Biochemist: The target is a flavin-nucleotide-binding protein from Alphaproteobacteria: MFVREMSREECHGIVAAGDLARLACCRGDQPYIVPITYAHSGNRLYCFSMPGQKIDWMRTNPKVSLQIDGFVSNRQWKSVLVTGRYRELPAAHGRHDERIHAWSLLERKPNWWEPGGLKPIAQAISVAPAHIFFCVEIDEMTGRAACEGER

The starting minibinder is: HPLSPEEKERQERKFNELDALMAQLNQVAVEYAAAVKAAGGPTEELDQDLQAKDHAIFKQMLPVSQQ

Every structure and binding outcome here comes from computation rather than measurement.

Suppose the binder acquires D54H and S65L. Which way does binding move?

Structural biologist: Sharply downward, by prediction. Binder D54 hydrogen-bonds to target H131 and rests against it, while binder S65 touches target I100. The variant has no reliable docked position, so I can't say which larger side chain is responsible. The start remains our baseline.

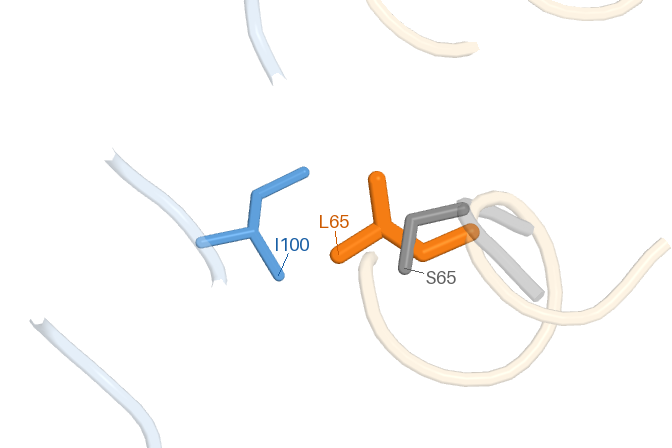
S65L near target I100, overlaid on the earlier pose, with the old side chain gray, the new one orange and the target blue. Throughout, dashed lines are the polar contacts of just the one model drawn; the text goes by what most predictions agree on, which may be fewer bonds.

Biochemist: Do M22Q and Q51K improve binding, or are they a liability?

Structural biologist: They improve predicted binding, and both join the baseline. In the first helix, M22 lies against target H96 and R99, whereas Q22 meets A91 and H96. In the second, position 51 touches target W113 either way. An amide may suit the partly polar patch, and lysine may favor the aromatic ring, but neither mutation is isolated.

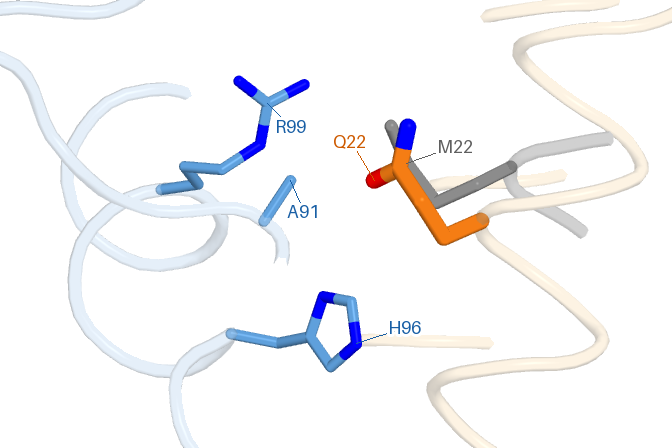
M22Q beside target A91, H96 and R99.

Biochemist: I only have budget for improvements. Does Q22L qualify?

Structural biologist: No, predicted binding plummets. Glutamine sits against target A91 and H96, but with leucine the binder can't be placed confidently. Since nonpolar methionine does dock, I suspect leucine's branched shape more than its hydrophobicity.

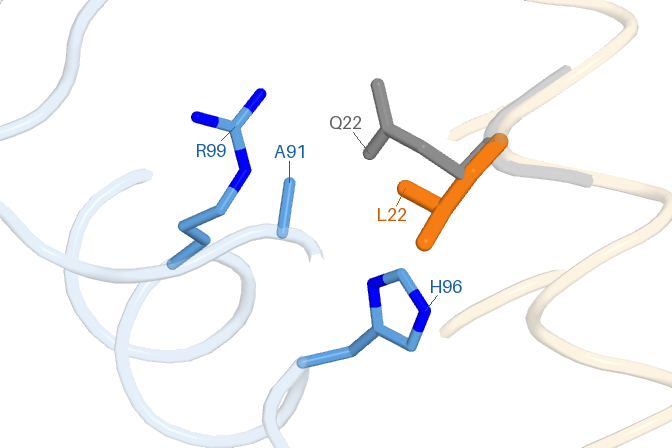
Q22L overlaid on the earlier pose, with target A91, H96 and R99.

Biochemist: How does F15Y with K59L stack up against the baseline?

Structural biologist: Far behind in predicted binding. Binder F15 leans on target loop residues H93 and G94, and binder K59 on target W103. Adding a hydroxyl at one site and removing a charge at the other leaves no dependable complex, and either could be the cause.

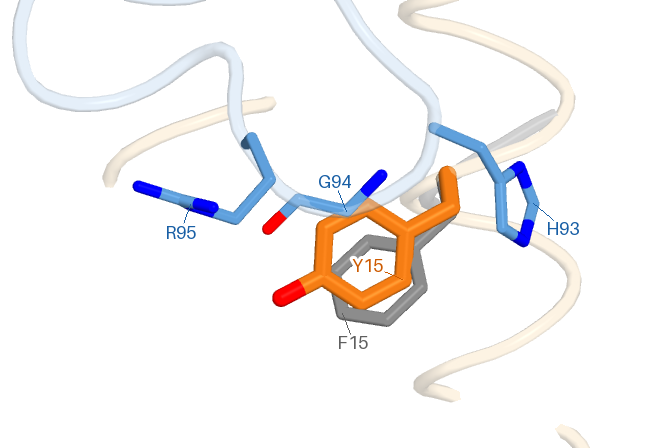
F15Y overlaid on the earlier pose, with target H93, G94 and R95.

Biochemist: Is it fair to say F15N with L50F outperforms the baseline?

Structural biologist: No, it's predicted to underperform badly. The pair removes the ring beside target H93 and G94 and replaces the leucine against target W113 with something bulkier. The docking becomes too uncertain to separate their effects.

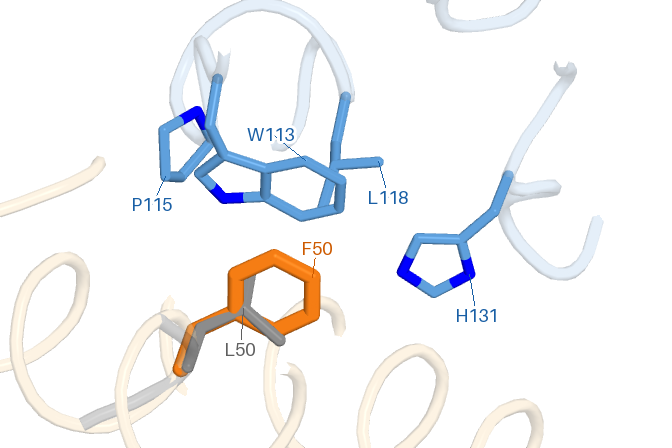
L50F overlaid on the earlier pose, with target W113, P115, L118 and H131.

Biochemist: If the baseline takes on K51Y and D54Y, where does binding go?

Structural biologist: Most likely far down. In the modelled baseline, both binder residues touch target W113, and D54 hydrogen-bonds to target H131. Two tyrosines a helical turn apart may crowd that site, though there's no trustworthy arrangement to confirm it.

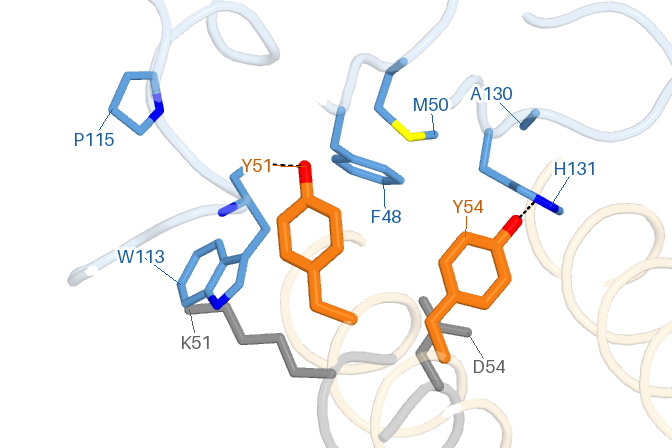
K51Y and D54Y with target residues including M50, W113 and H131.

Biochemist: Are N16R and V30R a help or a hindrance?

Structural biologist: A major hindrance to predicted binding. Binder N16 only grazes target H93, and binder V30 has no consistent partner, yet with two arginines no convincing complex forms. The old contacts don't explain that.

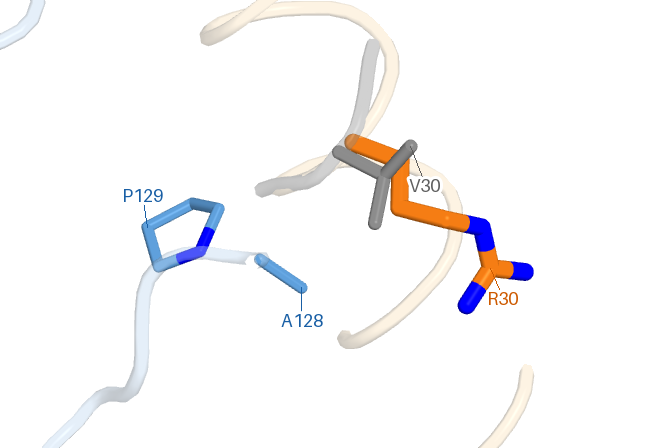
V30R overlaid on the earlier pose, with target A128 and P129.

Biochemist: Would D19E earn a place in my budget?

Structural biologist: No, computed binding drops. Aspartate hydrogen-bonds to target H93 and H96, while glutamate keeps only the H96 bond. Binder Q22 gains a hydrogen bond to target R99, but binder E12, Q22 and K59 lose their respective contacts with target H93, A91 and W103. The charge is unchanged, so the extra length probably misplaces the carboxylate.

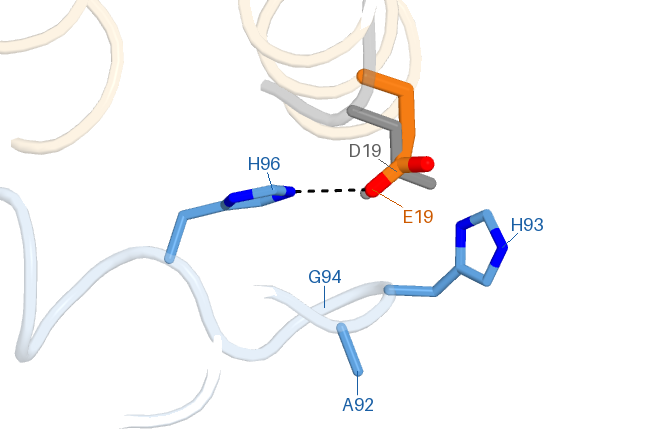
D19E beside target A92, H93, G94 and H96.

Biochemist: How does F15N alone compare with the baseline?

Structural biologist: It's ahead in predicted binding and is carried forward. Asparagine still rests on target H93 and G94, and a small polar group may suit that loop. Elsewhere, binder K14 gains a salt bridge and S65 a hydrogen bond, both with target D97, while binder L62 reaches target S104. This also implicates L50F in the earlier pair's decline.

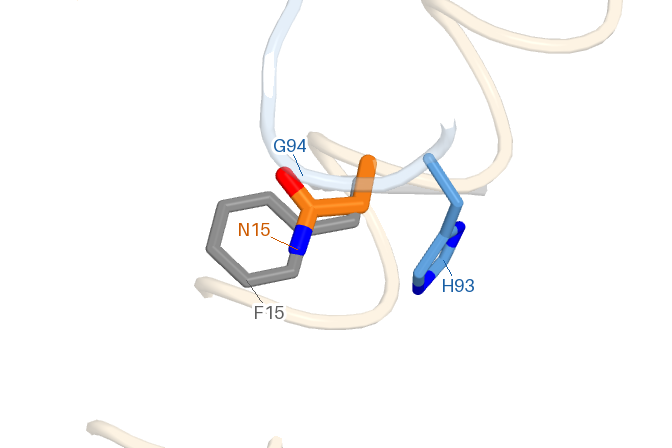
F15N beside target H93 and G94.

Biochemist: Can I say that F58W beats this baseline?

Structural biologist: No, it's expected to bind far more weakly. Phenylalanine nestles against target W103 and F133. Tryptophan also reaches R99 and I100, but the binder shifts, and its D54 stops packing against target H131. The larger ring seems to buy contacts at the expense of overall fit.

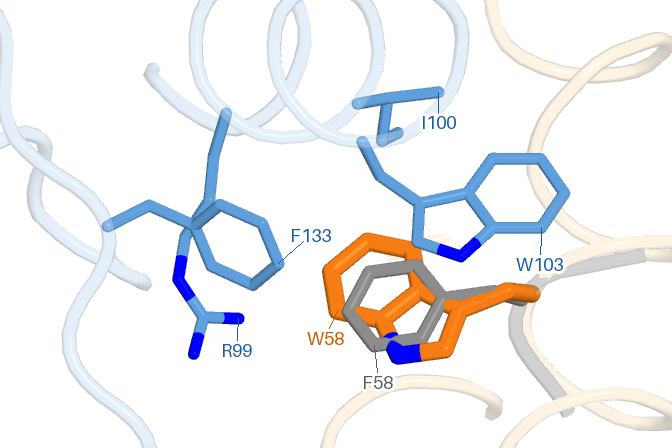
F58W among target R99, I100, W103 and F133.

Biochemist: Which direction would D47E push binding?

Structural biologist: Probably neither; the prediction is flat, so the baseline stays. Aspartate touches target K119, whereas glutamate just brushes target W113. That suggests the K119 contact contributes little.

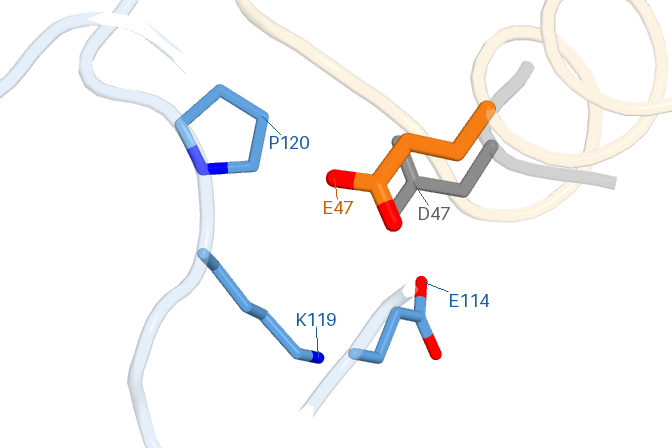
D47E with target E114, K119 and P120.

Biochemist: Is V36I an asset or a liability?

Structural biologist: Neither; it's predicted to be neutral and isn't kept. Valine skims target P120, and the slightly larger isoleucine makes no lasting contact. This position looks peripheral.

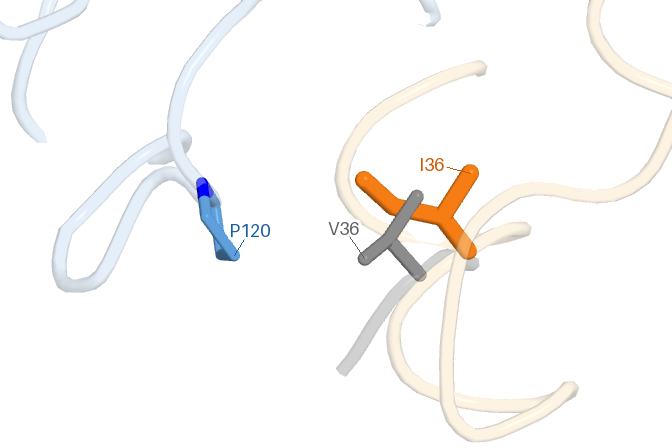
V36I with target P120.

Biochemist: If I pay only for tighter binding, does F58I make the cut?

Structural biologist: It doesn't; modelled binding falls steeply. Isoleucine still meets target W103 and F133, but binder L62 loses target S104. A branched aliphatic group presumably matches those aromatics less well than a flat ring. Together with the tryptophan result, that suggests both shape and size matter.

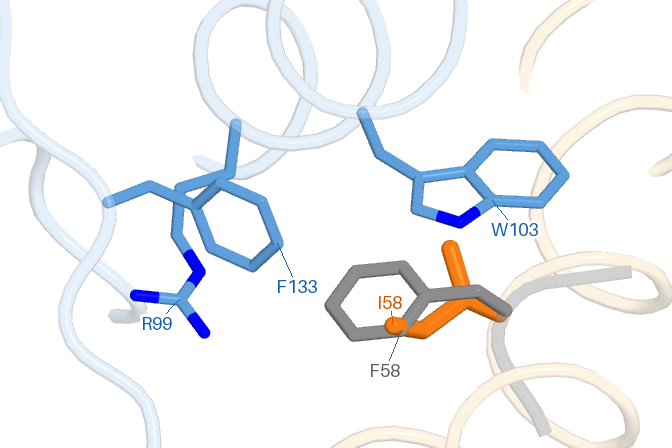
F58I beside target R99, W103 and F133.

Biochemist: Where does K59W stand relative to the baseline?

Structural biologist: Far behind, the prediction says. Lysine lies against target W103, where its flexible chain and positive charge could complement the ring. With tryptophan, no credible binding position emerges. The design containing K59L also fares poorly, consistent with a preference for lysine.

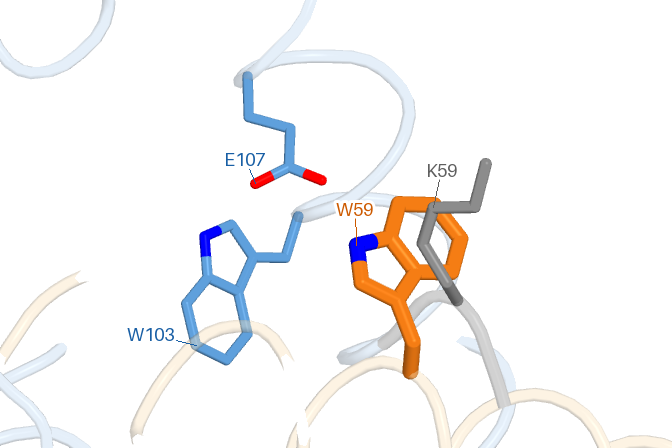
K59W with target W103 and E107.

Biochemist: Is it accurate to say N15D with F58W binds better?

Structural biologist: No, predicted binding is much worse. Binder N15 contacts target H93 and G94, and binder F58 contacts target W103 and F133, but the variant's placement is unresolved. F58W is already damaging alone, so we learn little about a negative charge at 15.

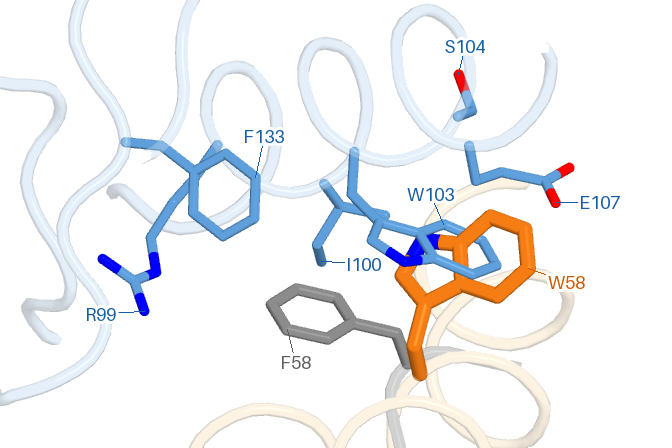
F58W overlaid on the earlier pose, with target residues including I100, W103 and F133.

Biochemist: Imagine adding D54L and F58I to the baseline. What happens to binding?

Structural biologist: It's expected to fall a long way. Leucine cannot reproduce aspartate's hydrogen bond to target H131, and isoleucine removes the ring facing target W103 and F133. No reliable complex appears, and since F58I hurts alone, leucine's share is unclear.

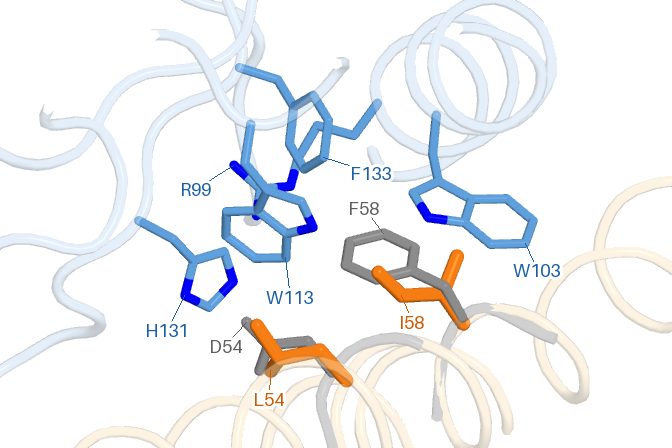
F58I and D54L with target R99, W103, W113, H131 and F133.

Biochemist: Do D47Q and D54S strengthen binding or weaken it?

Structural biologist: They strengthen it in the prediction, and both are kept. Binder Q47 gives up the contact with target K119 and finds no regular partner. Binder S54 preserves the hydrogen bond to target H131, while its packing moves from H131 to W113. A compact hydroxyl may fit well there, or shedding negative charge may help; neither mutation can take sole credit.

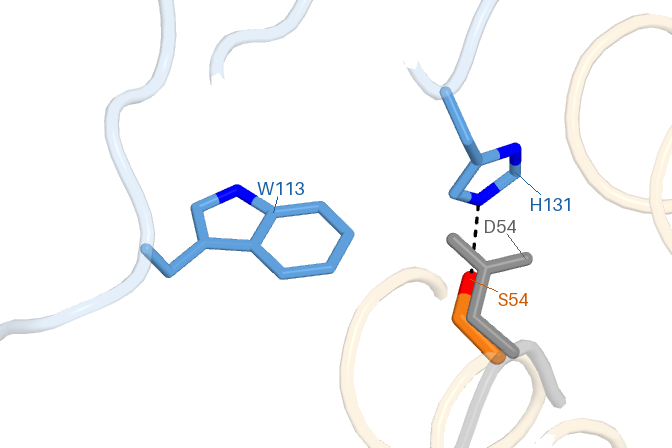
D54S beside target W113 and H131.

Biochemist: Which design ranks highest overall?

Structural biologist: The one carrying F15N, M22Q, D47Q, Q51K and D54S. Its interface is confidently modelled, and its predicted binding is far better than the start's: HPLSPEEKERQERKNNELDALQAQLNQVAVEYAAAVKAAGGPTEELQQDLKAKSHAIFKQMLPVSQQ

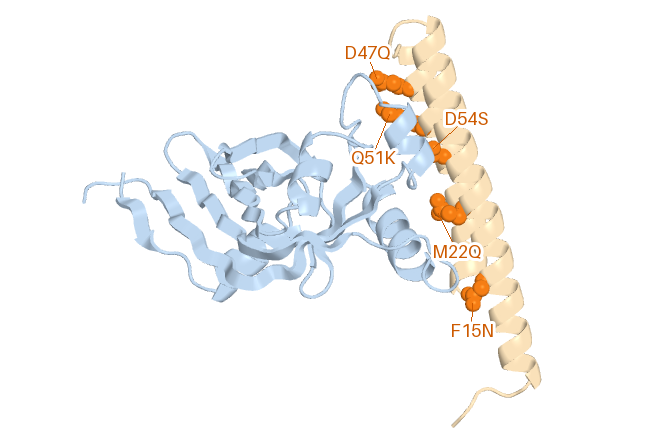
The whole final complex, with the target pale blue, the binder pale orange and side chains that differ from the start as orange spheres.

Biochemist: So what does this target want from a binder?

Structural biologist: Along the binder's first helix, the predictions favor polar side chains of particular lengths: asparagine at 15 against target H93 and G94, aspartate at 19 bridging H93 and H96, and lysine at 14 pairing with D97. Glutamine at 22, favored alongside Q51K, hydrogen-bonds to target R99 in the final design. Binder L18 and L25 add packing against target I100 and H131, respectively.

Along the second helix, they favor a close fit to the target's aromatics. Binder L50 and K51 cover target W113, and a small hydrogen-bonding residue at 54 engages target H131. Phenylalanine at 58 suits target W103 and F133, with lysine at 59 also on W103. Binder M61, L62 and S65 gather around target I100.

The predictions argue against lengthening D19, putting leucine at 22, swapping F58 for tryptophan or isoleucine, and placing tryptophan at 59 or, apparently, phenylalanine at 50. Bulky residues at 54 and arginines at 16 and 30 also look risky, though that evidence comes only from paired mutations.